# Nanobody mutations at the surface of a ribonuclease P protein

The target is the protein component of Phytoplasma ribonuclease P, the enzyme that trims the 5′ ends of precursor tRNAs.

Target sequence: MKKKFIIKKDIDISNILKLKKSIGNPFFVLYYSKNKNQTHFKFALSIGKKYGKAYERNLIKRRLRMIIHEFHILIDFKISFVLVIKPKAKNLTFQQIKEDFFILLKKSNLII

Starting nanobody (VHH) sequence: EVQLVESGGGLVQAGGSLRLSCVASGIILSKHYLAWYRQPPGNERDWVATIYKDRTGYADSVKGRFTVSRDNAKNTLYLQMNSLEPEDTATYYCWDLFENIWGQGTLVTVSS

In silico complex, binder last:
Amino acid sequence: MKKKFIIKKDIDISNILKLKKSIGNPFFVLYYSKNKNQTHFKFALSIGKKYGKAYERNLIKRRLRMIIHEFHILIDFKISFVLVIKPKAKNLTFQQIKEDFFILLKKSNLII
Amino acid sequence: EVQLVESGGGLVQAGGSLRLSCVASGIILSKHYLAWYRQPPGNERDWVATIYKDRTGYADSVKGRFTVSRDNAKNTLYLQMNSLEPEDTATYYCWDLFENIWGQGTLVTVSS
């Protein structure tokens, strides 16, 4: 996934998290905002140390970046989102992560 | 009932071209998120290309060589594969995200 899609500033991530616009389940919480001057969507992944060891946290983040890349044409250009990864997500297969992420996008009305 | 049927696979020499087709029934193809995947022998299915509305996306390994398209009148998804390499050898599947339905696949073998 190209770096232009990644939210770079911690303050920007924090501002999205402070909004009350989120949808969650046992595995993830999706926080989002709309930015009408944006020409492509932006995202960040948030994961705590309670999830697991560093290599495990890196694995789930790599899988999610691959999934977001695959789904990038589905996602509204005007959104920024933060996906918070919960410890139970460690138990999901790659395909289950993809299906669960799609459901979150649909429920959040982030699909074009 | 929704069905997807792939065709157009075969044996081709490296550097050659093939066009795969996926005929859909039970859906209006232009309203769905469609993807091509491939499964190399002894490996898992890998994403190849997607089309949704007027947007397309490609895996890095095929970008510039493969083109996904559709013909709405024929309700058919296509994958034009150019500059084929032995690494492109796989069974190719079409997939509808919204229905979570796969075709049966078509085998592509690229010889050196």

The target site includes helical residues His69 to Leu74, Gln95, Lys98, Glu99, Phe102 and Lys106, plus loop residues Ile75, Ile111 and Ile112. Numbering runs sequentially along each chain, without an antibody scheme.

All structures and outcomes here are computed predictions, plausible but not verified by measurement. Each trial mutates the reference, the best design so far, which is initially the starting nanobody. Mutations carry forward only when a variant becomes the reference.

## Trial 1

What does I51R+R55Y+F98L do to the starting binder?

Result: The predicted effect is strongly negative. In the reference, binder Arg55 hydrogen-bonds to the backbone of target Ile73 and Ile75, binder Phe98 rests against target Leu74 and Phe102, and binder Ile51 makes little contact. The variant cannot be placed reliably, so its contacts offer no explanation.

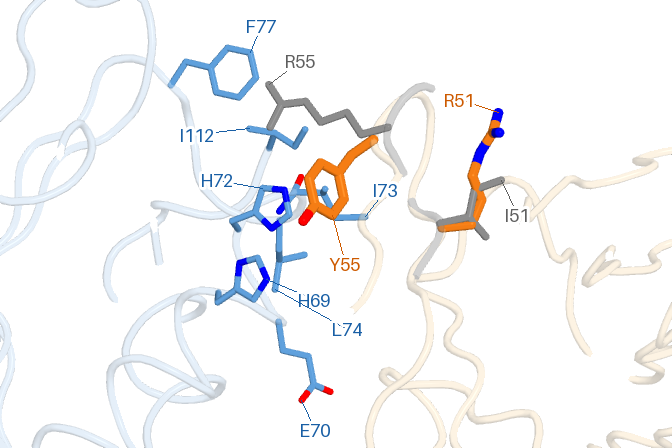
R55Y and I51R laid onto the reference pose near target Ile73 and Phe77, with old side chains gray, new ones orange and target residues blue. Throughout, dashed lines are the polar contacts of just the one model drawn; the description keeps to bonds found in a majority of the models.

## Trial 2

How does I51M+Y52F+F98M fare?

Result: It is predicted to be harmful. Unlike tyrosine, binder Phe52 makes no hydrogen bond to the target's Ile112 backbone and misses its Ile73 and Ile111. Binder Met98 only grazes target Phe102, while Met51 stays peripheral. Either the missing bond or the thinner packing could be responsible.

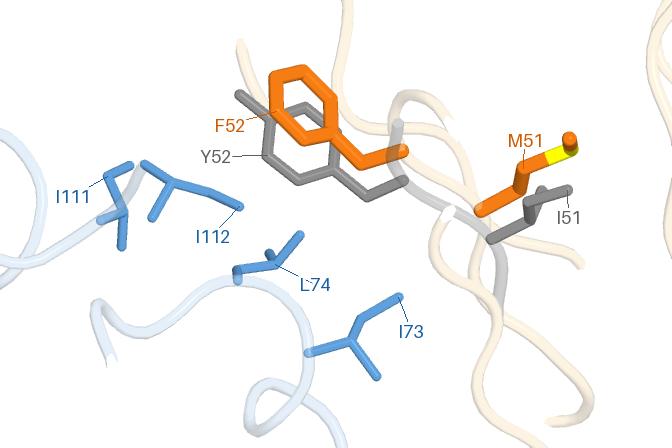
Y52F and I51M beside target Ile73, Leu74, Ile111 and Ile112.

## Trial 3

What follows from I28T+Y33F+L34M?

Result: The predicted effect is positive, and this variant becomes the reference. Binder Phe33 gives up tyrosine's hydrogen bond to the target's Glu70 backbone but still lies against its Phe71, Ile73 and Leu74. Binder Tyr37 gains packing with target Glu70. A plain ring may suit this nonpolar patch, although binder positions 28 and 34, which have no lasting target contact, could contribute indirectly.

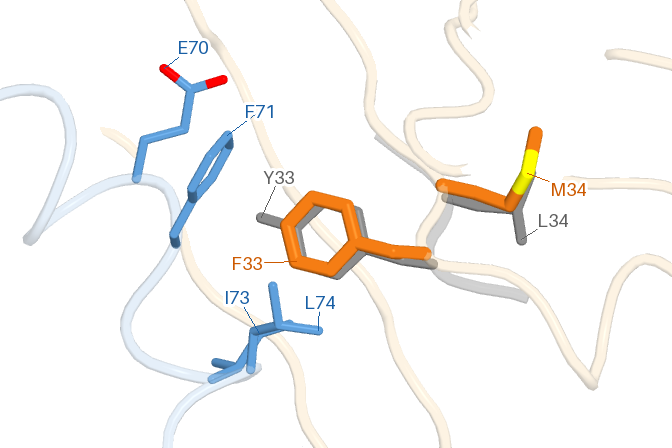
Y33F and L34M with target Glu70, Phe71, Ile73 and Leu74.

## Trial 4

Does F33S+T56P+L97N help or harm?

Result: It is predicted to be very harmful. Binder Ser33 retains only target Leu74, and binder Asn97 only target Phe102, so both lose target Phe71. Binder position 56 remains marginal. Small polar groups probably cover this hydrophobic surface poorly, and proline may also strain the loop.

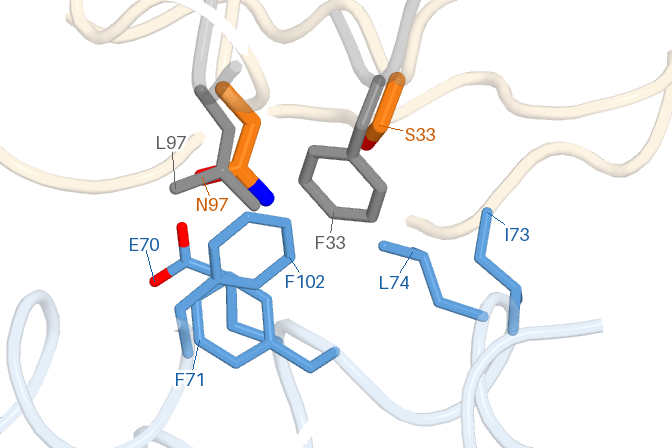
F33S and L97N near target Phe71, Leu74 and Phe102.

## Trial 5

What happens with L97F alone?

Result: The predicted effect is negative. In the binder's CDR3 loop, Phe97 keeps leucine's contacts with target Phe71 and Phe102 and adds Leu74, but binder Asn100 loses a hydrogen bond to target Glu99. The extra nonpolar contact apparently does not make up for that disturbance.

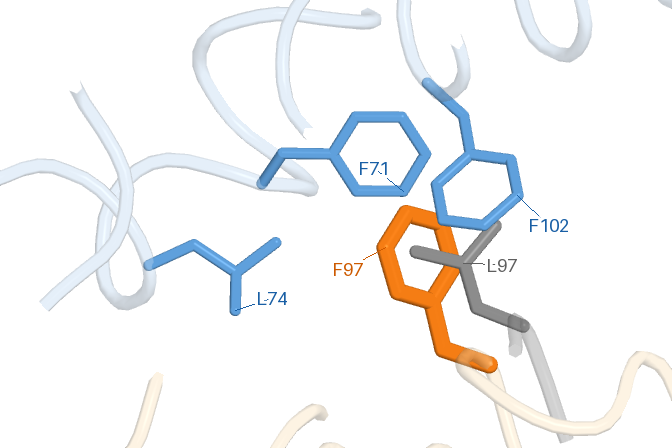
L97F among target Phe71, Leu74 and Phe102.

## Trial 6

What happens with L97Y alone?

Result: This mutation is predicted to be helpful and joins the reference. Binder Tyr97 preserves packing with target Phe71 and Phe102 and adds a hydrogen bond to target Glu70. Since phenylalanine did not help, the hydroxyl is the likely advantage.

Neighboring contacts shift too. Binder Phe33 reaches target Phe102, and the binder's Tyr58 backbone bonds to target His69, while binder Tyr37, Trp95 and Phe98 give up some packing.

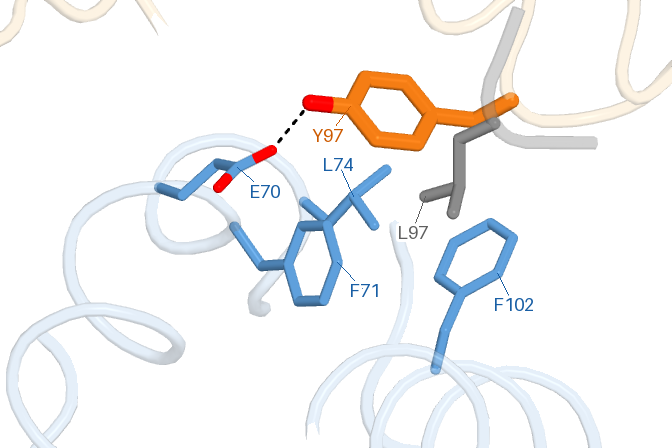
L97Y beside target Glu70, Phe71 and Phe102.

## Trial 7

How does M34V+Y52W+T56I compare with the reference?

Result: Its predicted effect is strongly negative. Binder Trp52 keeps the hydrogen bond to the target's Ile112 backbone while shifting its packing from that residue to Ile111. Binder Val34 makes no lasting contact, and binder Ile56 merely brushes target Ile73. These modest changes do not explain the large drop.

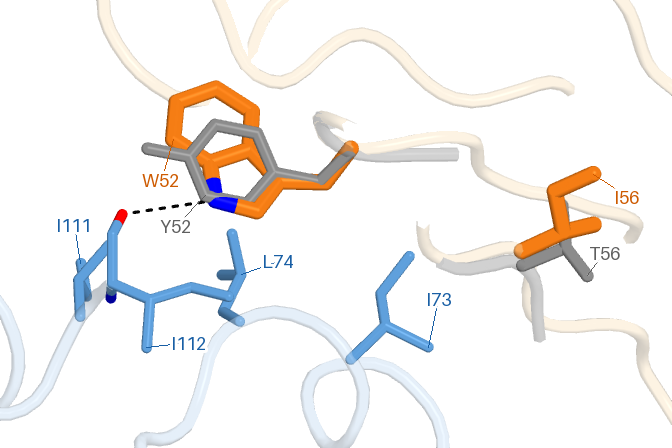
Y52W and T56I with target Ile73, Leu74, Ile111 and Ile112.

## Trial 8

What is the effect of R55L?

Result: It is predicted to be very harmful. Arg55, in the binder's CDR2 loop, bonds to the backbone of target Ile73 and Ile75 and lies against target Ile73, Phe77 and Ile112. Leucine retains only the Ile73 packing. Arginine's reach and hydrogen-bond donors probably suit this exposed backbone in a way that a shorter hydrocarbon cannot.

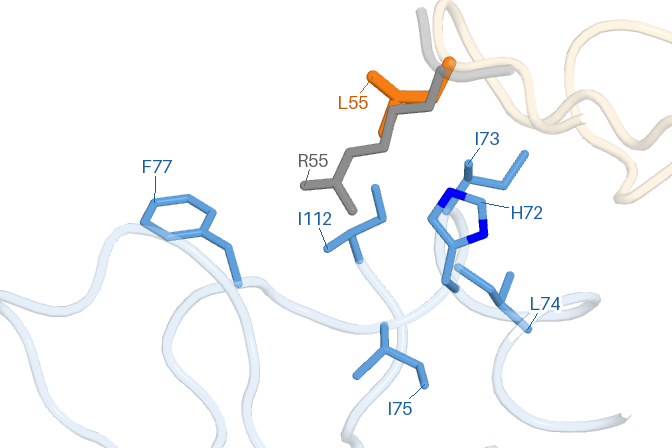
R55L near target Ile73, Ile75, Phe77 and Ile112.

## Trial 9

How does the binder respond to F33I?

Result: A large negative effect is predicted. Binder Ile33 still meets target Leu74 and Phe102 but loses Phe71 and Ile73, and binder Trp47, Tyr52 and Lys53 also shed contacts. Hydrophobicity alone seems insufficient at this CDR1 position, where a flat ring spans more of the patch.

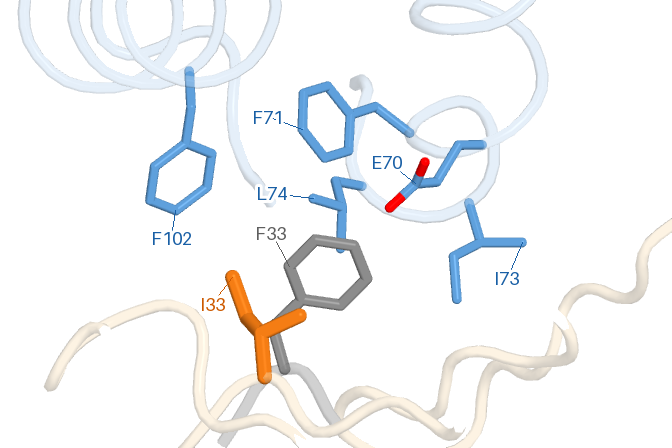
F33I among target Phe71, Ile73, Leu74 and Phe102.

## Trial 10

What does G57L do?

Result: The mutation is predicted to be very harmful. Binder Gly57 hardly reaches the target, whereas leucine presses against target His69 and His72. However, binder Arg55 loses its bond to target Ile75 and its contact with target Phe77. The added bulk may displace CDR2, or the loop may need glycine's flexibility.

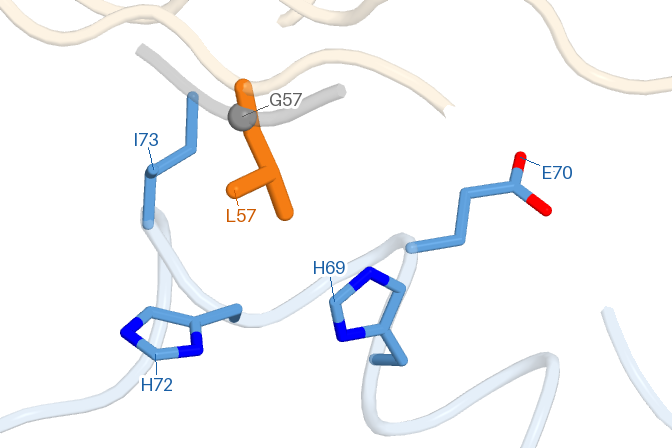
G57L beside target His69, His72 and Ile73.

## Trial 11

Which way does F33S+I51V+Y58H move the design?

Result: The predicted effect is strongly negative. Binder Ser33 just skims target Leu74, abandoning the ring's broad packing. Binder His58 lacks Tyr58's backbone hydrogen bond to target His69, and binder Val51 remains peripheral. Losing the Phe33 ring is a plausible cause, though it is not isolated here.

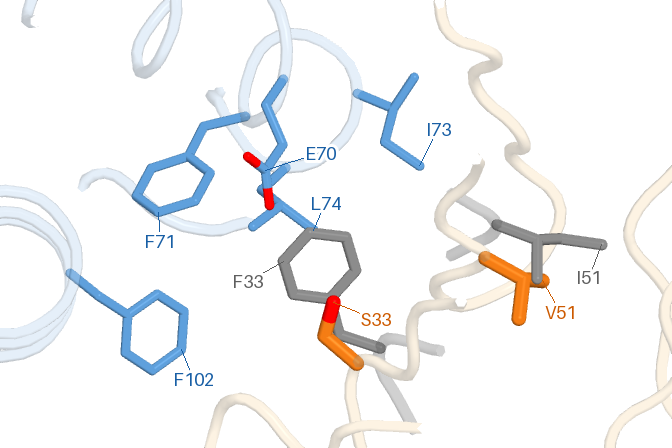
F33S and I51V with target Phe71, Ile73, Leu74 and Phe102.

## Trial 12

What comes of Y52W+F98H+N100R?

Result: The combination is predicted to be helpful and becomes the reference. Binder Arg100 forms a salt bridge with target Glu99, where Asn100 had no stable contact. Binder His98 still meets target Phe102. Binder Trp52 keeps the backbone bond to target Ile112 and shifts its packing toward Ile111, while binder Arg55 loses some contacts. The charge pair is an attractive explanation, but no mutation can be credited separately.

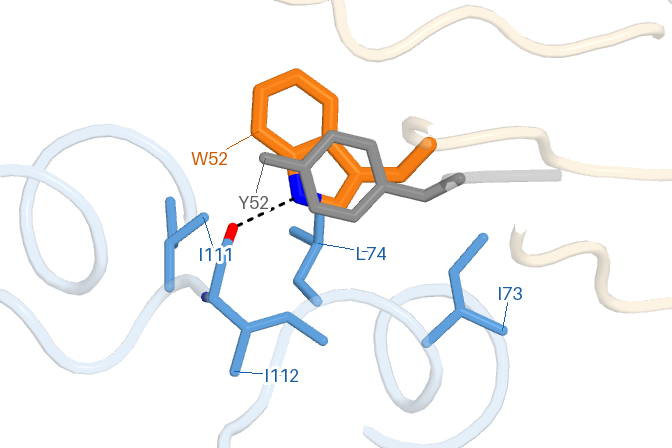
Y52W beside target Ile73, Leu74, Ile111 and Ile112.

## Trial 13

How does F33W fare?

Result: It is predicted to be very harmful. Binder Trp33 trades target Phe71 and Ile73 for Lys106 and Ile111, and binder Thr50 loses its hydrogen bond to the target's Glu70 backbone. The larger ring probably cannot sit where phenylalanine does.

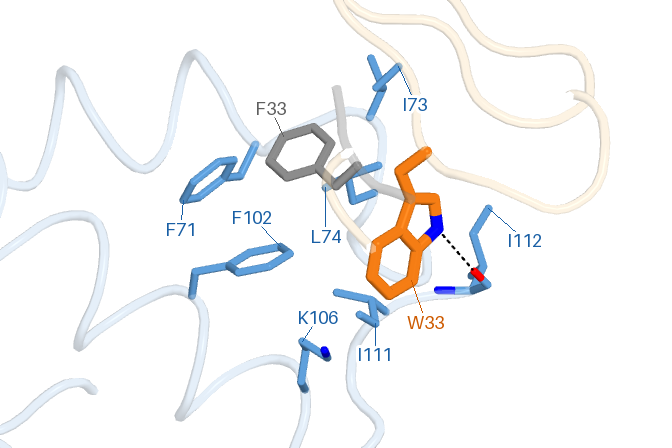
F33W with target Phe71, Ile73, Lys106 and Ile111.

## Trial 14

What is the effect of F33Y+K53T+Y97I?

Result: The prediction is strongly negative. Binder Tyr33 bonds to the backbone of target Glu70 but leaves target Ile73. Binder Thr53 loses lysine's bond to the backbone of target Ile112, and binder Ile97 cannot replace tyrosine's bond to target Glu70. Each loss may contribute.

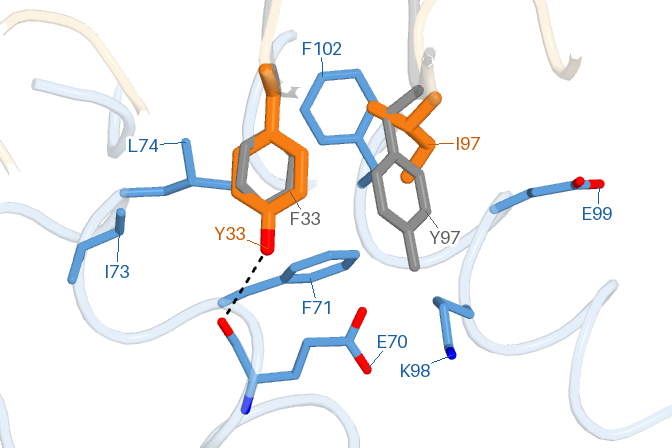
F33Y and Y97I near target Glu70, Phe71 and Phe102.

## Trial 15

Does K53V help or harm?

Result: It is predicted to be harmful. Binder Lys53 hydrogen-bonds to the backbone of Ile112, the target's last residue, while valine makes no lasting contact. A long, positively charged side chain plausibly suits this chain end better than a short, nonpolar one.

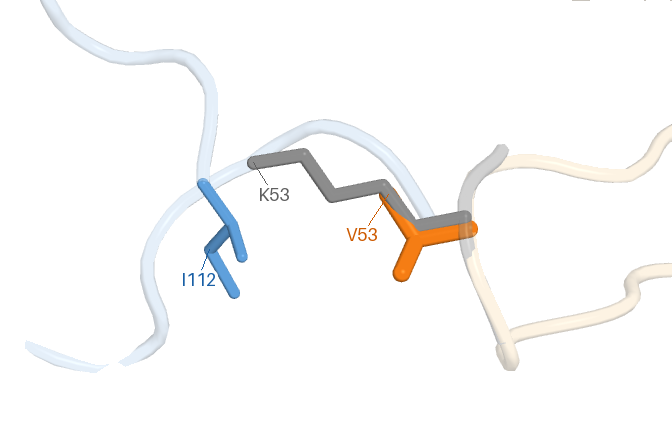
K53V with target Ile112.

## Trial 16

What follows from W52Y+Y97H+H98R?

Result: A strongly negative effect is predicted. Binder His97 retains target Phe71 and Phe102 but loses Glu70, and binder Arg98 scarcely reaches target Phe102. Binder Tyr52 keeps tryptophan's contacts and adds packing with target Ile112, which suggests that the trouble lies in CDR3.

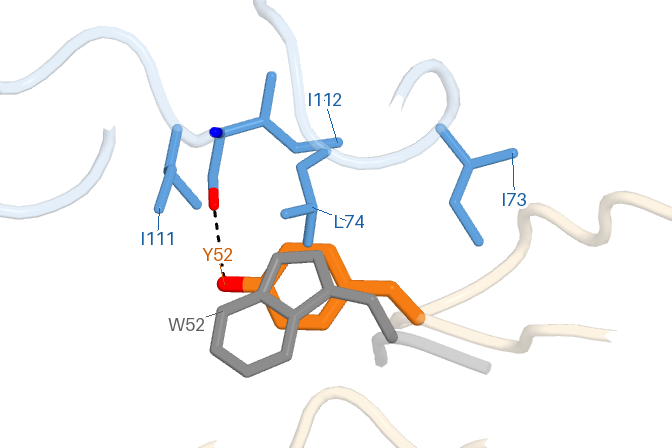
W52Y beside target Ile73, Leu74, Ile111 and Ile112.

## Trial 17

What does F33Y do by itself?

Result: It is predicted to be very harmful. Binder Tyr33 leaves target Phe71 and Ile73, touches target Ile111 and bonds to the Ile112 backbone. Binder Thr50 loses its bond to target Glu70. The hydroxyl found a different partner in earlier designs, but accommodating it seems costly in either arrangement.

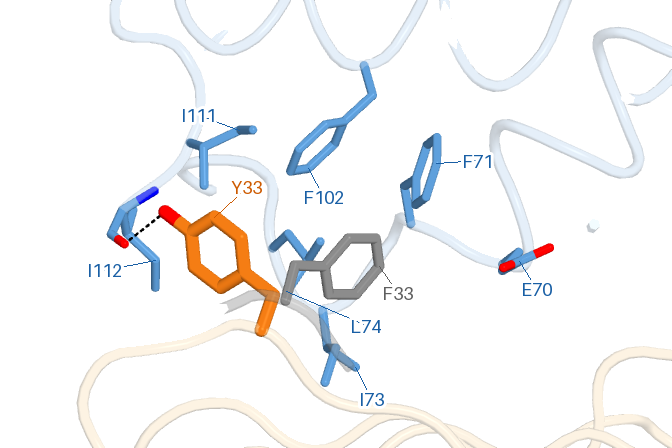
F33Y with target Phe71, Ile73, Ile111 and Ile112.

## Trial 18

How does F33G+Y97L+R100N compare with the reference?

Result: Its predicted effect is strongly negative. Binder Gly33 has almost no contact, and binder Leu97 keeps nonpolar packing but loses target Glu70. Binder Asn100 offers target Glu99 a hydrogen bond in place of the salt bridge. Earlier single mutations suggest that the changes at 33 and 97 both matter.

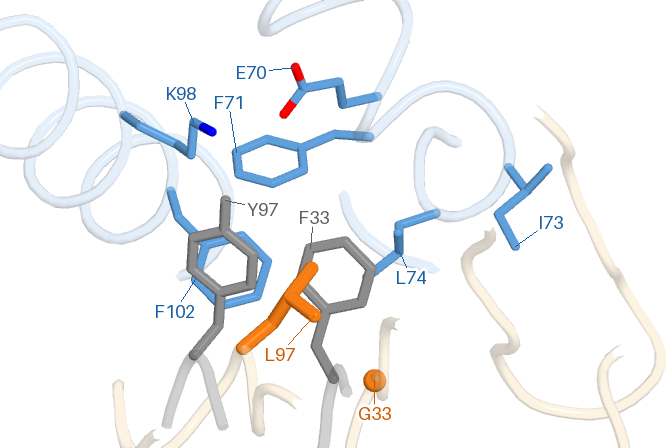
Y97L and F33G near target Glu70, Phe71, Leu74 and Phe102.

## Trial 19

What happens with T50V+K53V+G57D?

Result: The set is predicted to be very harmful. No dependable arrangement of the complex emerges, so the new contacts are unknown. In the reference, binder Thr50 and Lys53 bond to the backbone of target Glu70 and Ile112, respectively, which valine side chains cannot do. Binder Asp57 may also crowd target His72 and Ile73, which glycine only brushed.

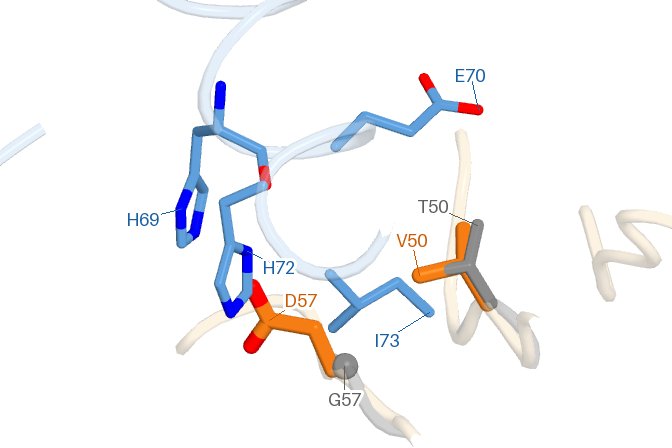
T50V and G57D laid onto the reference pose near target His69, Glu70, His72 and Ile73.

## What this target wants from a binder

The best design comes from trial 12 and is predicted to be far better than the start. It carries I28T+Y33F+L34M+Y52W+L97Y+F98H+N100R.

Final sequence: EVQLVESGGGLVQAGGSLRLSCVASGITLSKHFMAWYRQPPGNERDWVATIWKDRTGYADSVKGRFTVSRDNAKNTLYLQMNSLEPEDTATYYCWDYHERIWGQGTLVTVSS

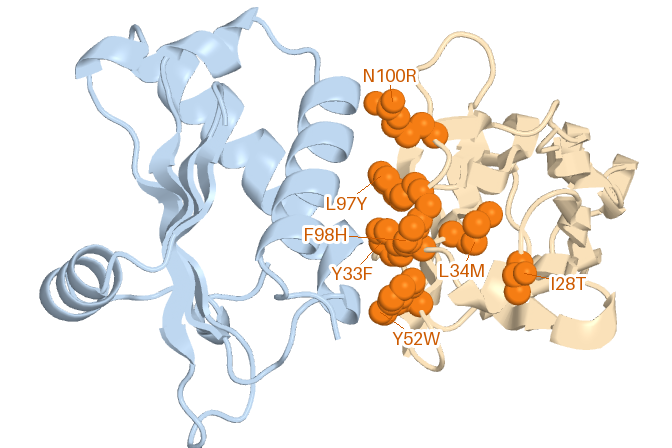
The final complex, with the target pale blue, the binder pale orange and side chains that differ from the start as orange spheres.

The predictions favor aromatic cover for the target's hydrophobic patch of Phe71, Ile73, Leu74 and Phe102. Phenylalanine at binder position 33 spans it, while tyrosine at binder position 97 combines ring packing with a hydrogen bond to target Glu70. Single mutations support both choices.

Around that core, they favor polar partners for the target's backbone, especially binder Arg55 and Lys53, and probably Thr50. Binder framework residues Tyr37 and Trp47 add contacts around target Glu70. Binder Trp52, His98 and Arg100 are supported only as a group, supplying a hydrogen-bonding aromatic near the target's chain end, a ring against its Phe102 and a positive charge opposite its Glu99.

In the binder, the predictions argue against smaller, larger or hydroxyl-bearing replacements for Phe33, short nonpolar side chains at 53 and 55, and bulk at Gly57. A new contact is no guarantee of improvement when it displaces existing ones.